Side-chain swaps in a minibinder against glycine cleavage system H protein 2

Target, glycine cleavage system H protein 2: MSNIPAELRYAQSHEWARLEADGSVTVGISDHAQEALGDVVFIELPELGKTLAAGQEAGVVESVKAASDIYSPIGGEVIAINEALADTPEDVNNDPYVSWFFKLKPSNPAELDKLLDAAGYQAAVDAEG

Starting minibinder: PSFEDEYYGVKYFIFKYVIRELRGKSAELRRVGRILRRFFRKVQEDEPLSDGEIDASLAEFSGDFARELKRKLKFYLGFLIRYRAWLRQ

This is the structural model for those sequences.
Amino acid sequence: MSNIPAELRYAQSHEWARLEADGSVTVGISDHAQEALGDVVFIELPELGKTLAAGQEAGVVESVKAASDIYSPIGGEVIAINEALADTPEDVNNDPYVSWFFKLKPSNPAELDKLLDAAGYQAAVDAEG
Amino acid sequence: PSFEDEYYGVKYFIFKYVIRELRGKSAELRRVGRILRRFFRKVQEDEPLSDGEIDASLAEFSGDFARELKRKLKFYLGFLIRYRAWLRQ
């Protein structure tokens, strides 16, 4: 059973979003997503300073058995990337909610309200299974 | 061992090698990572991949890293292609 932290928001495509105290938004992939991918060998992160739209392709997670696009859950400017994760991509498998991918300065913070809460995401995961 | 077992092992080995060699060079790592993703997809799907395509795809890179990466790719991807052919006989 996948862990789904209650304080996060989730995209249907399995990205999580955490609103930080300074108004930035941190993005990663869920425990369900890393479990489905298997052993992660490479992560393509977005470029710093790039402006993304909600749902826009932001990167790629490559595992031994598959690759999956990462979609930005909201619109915003990429203000940080986790370069340490790129050096040890397997950390995503060990702790997906600590292993953040990138941070956004949101263009419209209200877009977070359109994402799934934990219960909604659990329902989406159950519907896939 | 199955083709999938050998494929996963080779993929893991090559990506770990590249990440270690290109640590701190995120733009280069992104570019090489995209090339590797394409090569491994071709091998997985039994699409042709020649030594010439490997050389051409990595032409923008030079020095010992590029030489060694090309050598490893030709050797290990070539092994995977021949191993699959052997298993099918």
């Amino acid at each position: 059973m996948s862990n789904i932290p209650a304080e996060l928001r989730y995209a249907q495509s399995h990205e999580w979003a955490r609103l930080e105290a300074d108004g930035s938004v941190t993005v990663g992939i869920s425990d369900h997503a890393q479990e489905a991918l298997g052993d992660v060998v490479f992560i393509e992160l977005p470029e710093l300073g790039k402006t993304l739209a909600a749902g826009q392709e932001a990167g790629v997670v490559e595992s031994v058995k598959a690759a999956s696009d990462i979609y930005s859950p909201i619109g915003g400017e990429v203000i940080a990337i986790n370069e340490a994760l790129a050096d040890t991509p397997e950390d995503v498998n060990n702790d997906p909610y600590v292993s953040w991918f990138f941070k956004l300065k949101p263009s419209n913070p209200a877009e977070l309200d359109k994402l799934l809460d934990a219960a909604g995401y659990q329902a989406a995961v159950d519907a896939e299974g | 061992p199955s083709f999938e077992d050998e494929y996963y092992g080779v993929k893991y080995f090559i990506f770990k090698y590249v990440i270690r060699e290109l640590r701190g060079k995120s733009a280069e790592l992104r570019r090489v990572g995209r090339i590797l993703r394409r090569f491994f997809r071709k091998v997985q799907e039994d699409e042709p991949l020649s030594d010439g395509e490997i050389d051409a795809s990595l032409a923008e890179f030079s020095g010992d890293f590029a030489r060694e990466l090309k050598r490893k790719l030709k050797f290990y991807l070539g092994f995977l292609i021949r191993y699959r052919a052997w298993l099918r006989q």

All structures here are predicted, and every verdict on binding is computed from their interfaces rather than measured.

What does Y8->D do to the starting design? In the binder's first helix, Y8 lies against target V64 and K65.

Prediction: Computed binding hardly moves, so the start remains the running best. D8 touches V64 but not K65, which suggests that the aromatic ring is dispensable here.

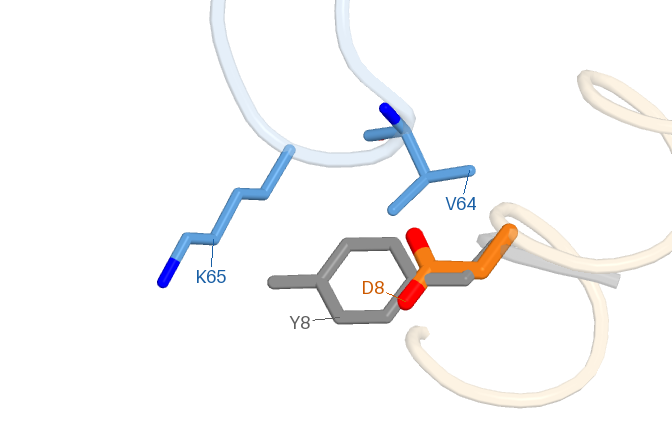
Y8->D beside target V64 and K65, with the old side chain in gray, the new one in orange and target residues in blue. Throughout, dashed lines are the polar contacts of just the one model drawn; the text follows the consensus of the predictions, so the two can differ.

How does K11->N fare? Binder K11, in the first helix, rests against target E62 and V64, forms a salt bridge with E62 and hydrogen bonds to the backbone of S63.

Prediction: The variant ranks far worse and is set aside. It cannot be placed reliably on the target, so its contacts are unknown. Asparagine is short and neutral, and probably cannot stand in for lysine's charged tip.

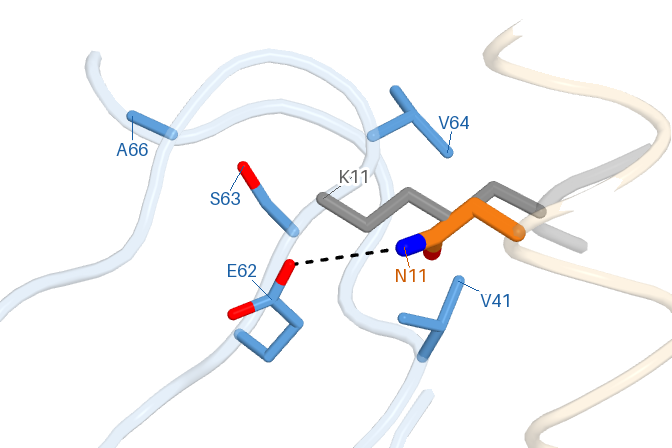
K11->N with target V41, E62, S63, V64 and A66.

What follows from R23->H? Binder R23 sits in the loop between the first two helices and touches target D87.

Prediction: The ranking is about level, and the running best keeps arginine. H23 makes a hydrogen bond to D87, apparently an even trade for the old contact.

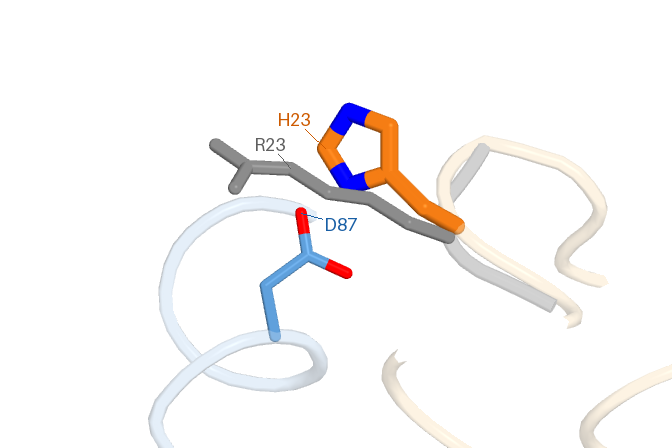
R23->H next to target D87.

What about K11->R, replacing the binder lysine that pairs with target E62, touches V64 and bonds to the S63 backbone?

Prediction: Computed binding drops sharply, with no dependable placement of the binder, and K11 stays. Since arginine is also positive, charge alone seems insufficient. Its broad, flat end may not fit where lysine's compact amine does.

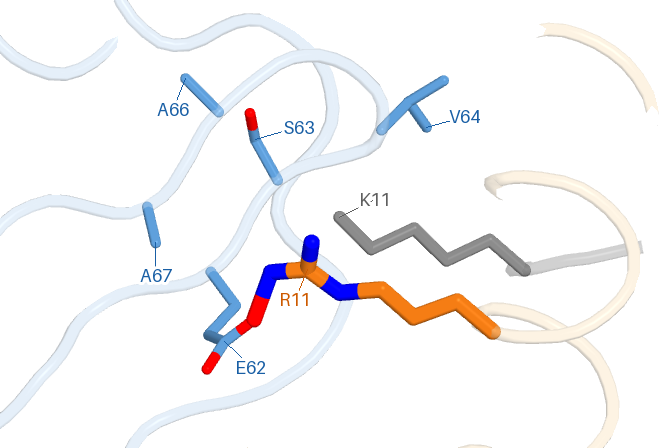
K11->R among target E62, S63, V64, A66 and A67.

Does L29->F make a difference? Binder L29, early in the second helix, leans on target F42.

Prediction: This swap comes out behind and is dropped. F29 touches target F42 and A86, and binder S26 and R37 gain contacts, but binder I19 and R23 leave target D87, and binder F15 leaves target E62. The bulky ring may shift how the helices sit.

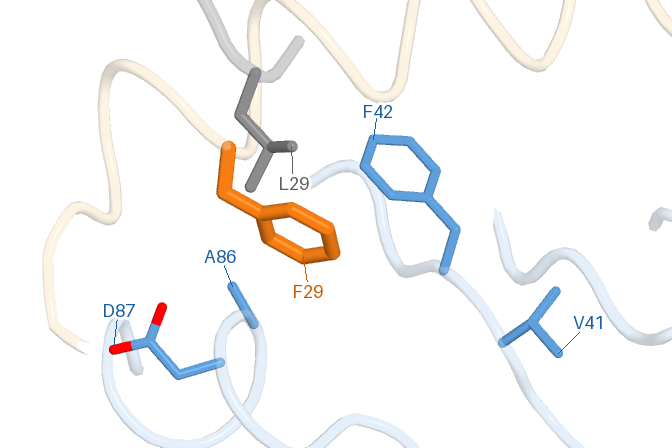
L29->F with target V41, F42, A86 and D87.

What happens with K11->Q, which puts an amide in place of the binder lysine contacting target E62, S63 and V64?

Prediction: Modelled binding is much weaker, and the swap is discarded with no trustworthy structure to inspect. Glutamine reaches farther than asparagine but also lacks charge. Together, the three replacements suggest that this site needs both the shape and the charge of lysine.

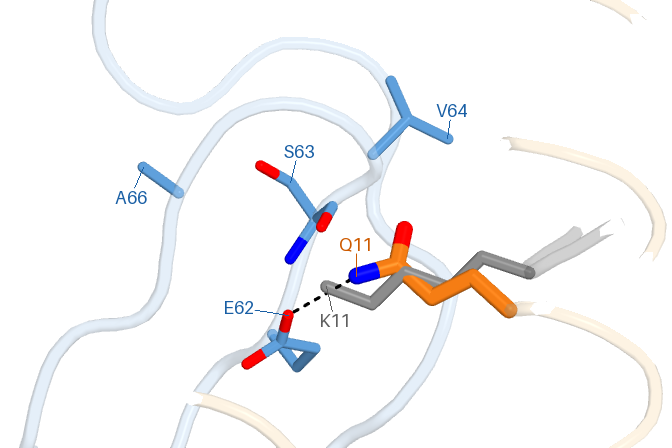
K11->Q near target E62, S63, V64 and A66.

How does R37->H compare? From the binder's second helix, R37 forms a salt bridge with target E44 and lies against V60 and E62.

Prediction: It roughly ties with the running best and is not kept. H37 touches and hydrogen bonds to E62, giving up E44 and V60, while binder R34 loses some contact with E44. The salt bridge from position 37 appears replaceable.

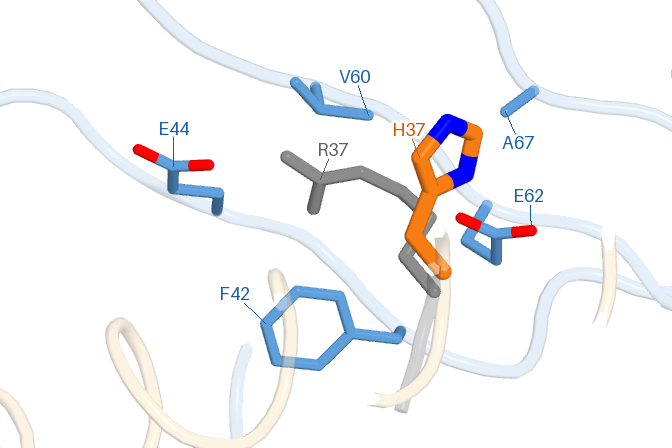
R37->H with target F42, E44, V60, E62 and A67.

And R37->S, which puts a small side chain where the binder's arginine reaches target E44, V60 and E62?

Prediction: Computed binding goes up, making this the running best. S37 hydrogen bonds to target E62, although binder F15 loses touch with E62 and binder L29 with target F42. Histidine also bonds to E62 without a gain, so the benefit may lie in serine's small size.

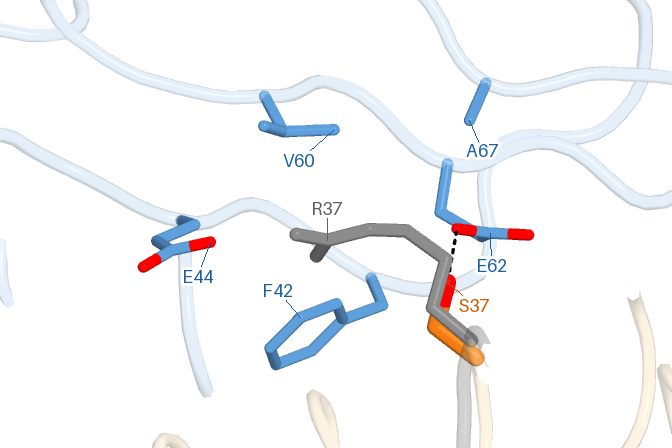
R37->S with target F42, E44, V60, E62 and A67.

With S37 in place, what does R30->Q do? Binder R30, in the second helix, now only grazes target F42 and E44.

Prediction: The design ranks better, and Q30 is carried forward. It hydrogen bonds to the backbone of target I43 and L45, while binder S26 comes against target E83. An amide can both donate and accept hydrogen bonds, which likely suits the exposed backbone at the end of this strand.

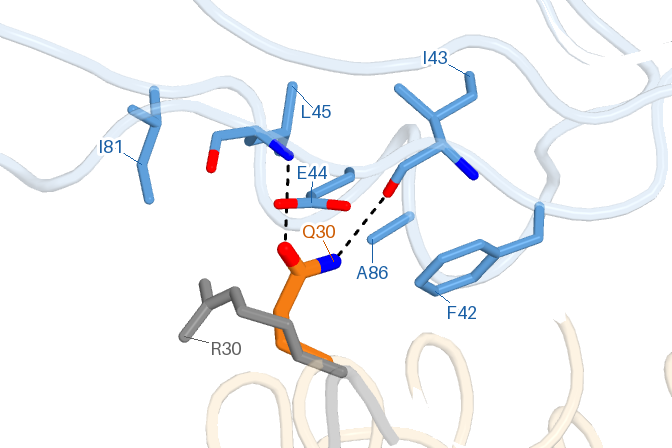
R30->Q among target F42, I43, E44, L45, I81 and A86.

What comes of G33->I? Binder G33, in the second helix, has only a glancing contact with target F42.

Prediction: The variant falls far behind, so glycine stays. I33 meets F42, as do binder I19 and L29, but I19 leaves target D87 and P89, and the backbone of binder G24 loses its hydrogen bond to D87. Added bulk over F42 may pry the neighbouring part of the binder away.

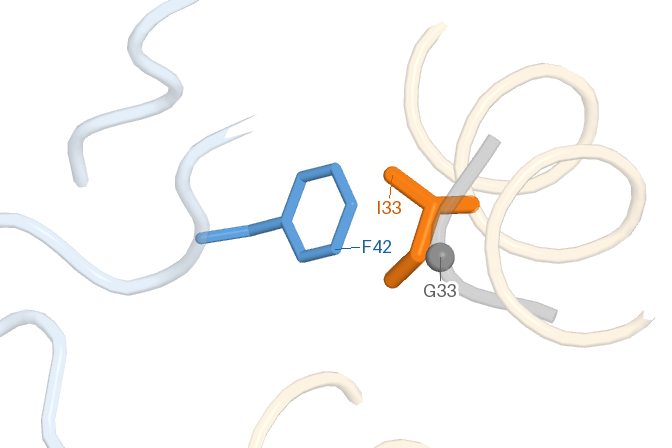
G33->I beside target F42.

Does R23->L matter, given that this arginine in the binder's loop rests against target D87?

Prediction: Expected binding is essentially unchanged, and the running best stands. L23 touches D87 too. With histidine and leucine both tolerated, a positive charge seems to add little here.

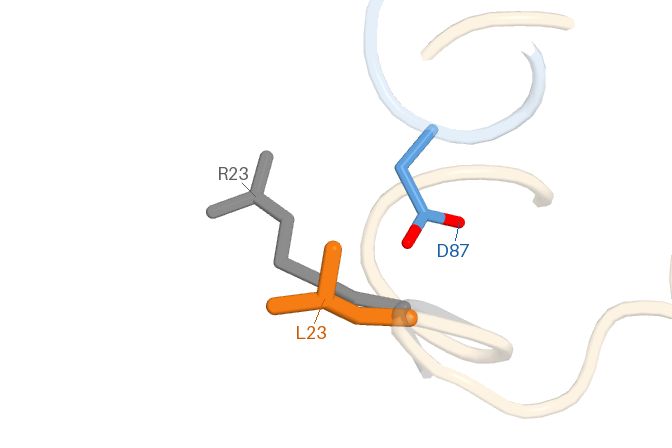
R23->L beside target D87.

Where does Y8->A land? The binder's tyrosine still contacts target V64 and K65.

Prediction: It comes out ahead and joins the running best. A8 keeps only V64, while binder K11 settles against target S63 and binder S37 against target E62. A small, helix-friendly residue may let this region seat more closely. Aspartate, neutral in effect on the starting design, also removes the ring but is charged and less suited to a helix.

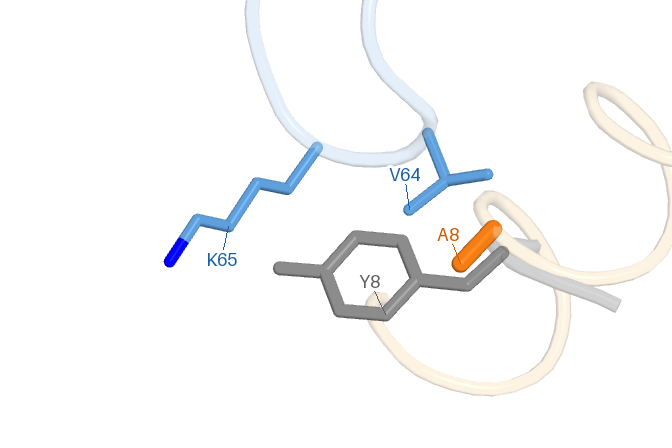
Y8->A with target V64 and K65.

What is the effect of F15->K? In the binder's first helix, F15 covers target V41 and F42.

Prediction: Computed binding goes down steeply, and F15 is retained. K15 still touches both residues and adds a salt bridge to target E62, but binder K11 and S37 lose the contacts gained in the previous round. The new ion pair probably cannot repay the cost of replacing an aromatic ring with a charge on a hydrophobic patch.

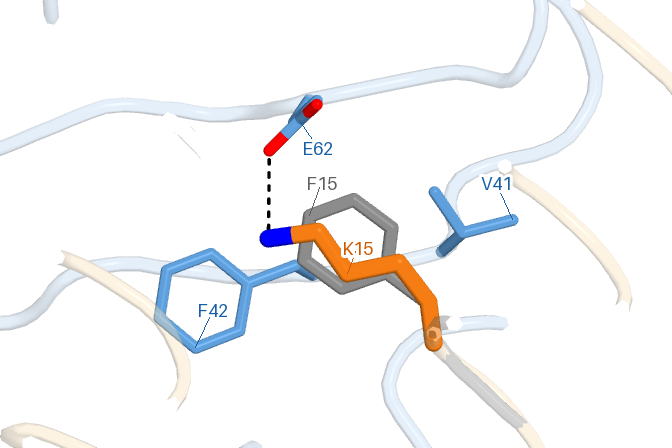
F15->K with target V41, F42 and E62.

How does L29->I turn out? In the running best, binder L29 touches target A86.

Prediction: Modelled binding is stronger, and the swap is kept. I29 reaches target F42 as well as A86. Binder Q30 also meets F42, and new hydrogen bonds join binder S26 to target E83 and binder R34 to the target L45 backbone. Phenylalanine reached F42 and A86 too, in an earlier design, so isoleucine's advantage probably comes from its compact, branched shape.

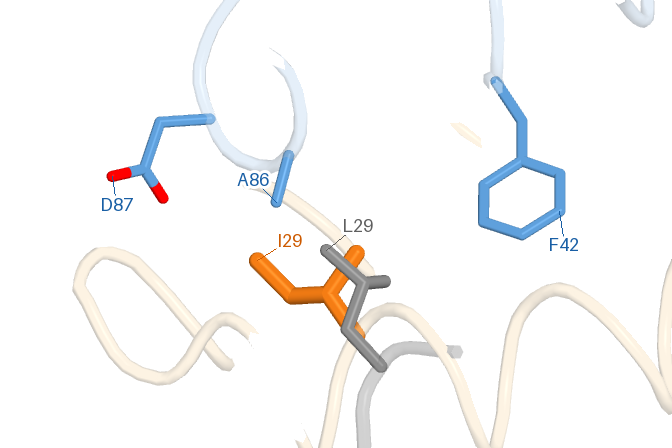
L29->I with target F42, A86 and D87.

What if I29->K puts a charge where the binder's isoleucine lies against target F42 and A86?

Prediction: The result ranks worse, leaving I29 in place. K29 touches target A86 and forms a salt bridge with D87 but leaves F42, and binder K11 loses some contact with target E62. Nonpolar cover for F42 seems worth more than the added charge pair.

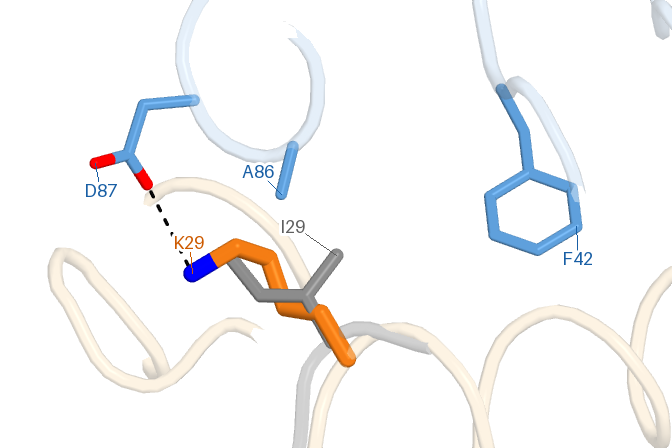
I29->K with target F42, A86 and D87.

What does S37->A change? Binder S37 touches target E62 and hydrogen bonds to it.

Prediction: The two designs rank about equally, and serine remains. A37 touches E62 without the hydrogen bond, and binder I29 picks up target D87. This supports the idea that small size matters more than the hydroxyl at position 37.

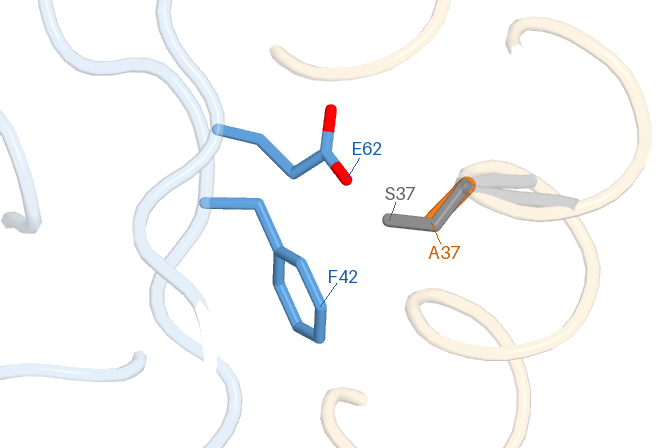
S37->A near target F42 and E62.

How about A27->K? Binder A27, near the start of the second helix, has no consistent contact with the target.

Prediction: Computed binding holds steady, and the swap is not adopted. K27 finds no lasting partner either, so extra positive charge here seems to do little despite the acidic target surface.

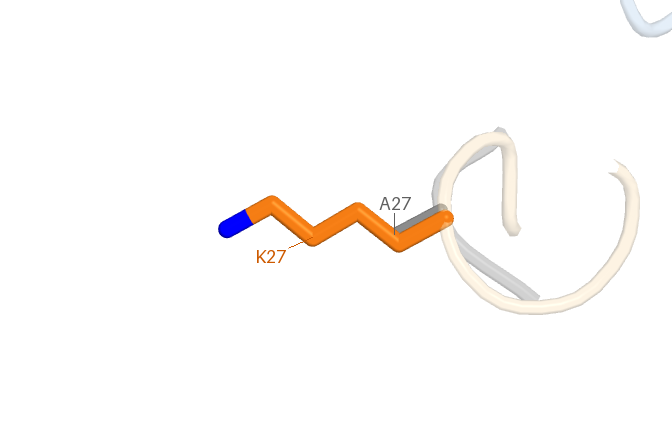
A27->K, with no target residue close enough to draw.

What results from S26->D? In the binder's second helix, S26 rests against target E83 and hydrogen bonds to it.

Prediction: Expected binding is weaker, so serine stays. D26 touches target E83 and A86 but loses the hydrogen bond, and binder Q30 parts from target F42. The new negative charge sits close to target E83 and D87, making repulsion the likely cause.

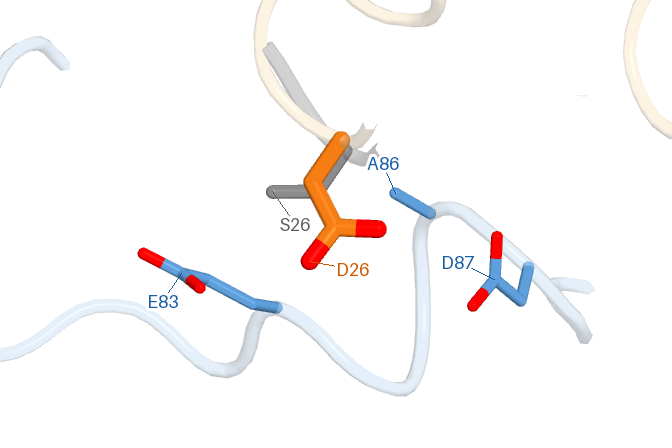
S26->D with target E83, A86 and D87.

Which design is best overall? It carries Y8->A/L29->I/R30->Q/R37->S, ranks far better than the start and has a confidently predicted interface.

Its sequence: PSFEDEYAGVKYFIFKYVIRELRGKSAEIQRVGRILSRFFRKVQEDEPLSDGEIDASLAEFSGDFARELKRKLKFYLGFLIRYRAWLRQ

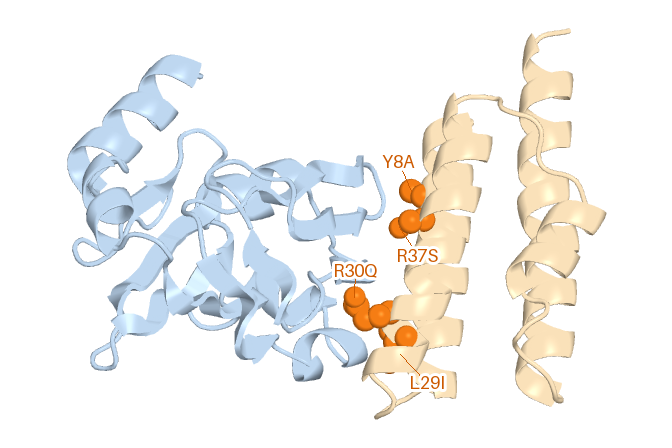
The whole final complex, with the target in pale blue, the binder in pale orange and side chains that differ from the start as orange spheres.

What does this target want from a binder? On the first helix, the predictions favor lysine at 11, pairing with target E62 and bonding to the S63 backbone, and a hydrophobic ring at 15 over target V41 and F42. On the second helix, they favor isoleucine at 29 against target F42 and A86, glutamine at 30 for the backbone of target I43 and L45, and serine at 26 beside target E83. Small residues suit the surrounding positions: alanine at 8, glycine at 33, and serine or alanine at 37. Positions 23 and 27 tolerate the swaps tried.

The best model also has salt bridges from binder K16, R34 and R41 to target E90, E44 and E62, respectively. Binder Y12 touches target V64, and binder I19 touches target D87 and P89. No round tests these binder positions.

The predictions argue against replacing binder K11, even with arginine, and against bulk at 33, a large ring at 29 or an acid at 26. They also disfavor lysine at 15 or 29: even on this acidic target, a new salt bridge does not appear to make up for a well-fitted hydrophobic side chain.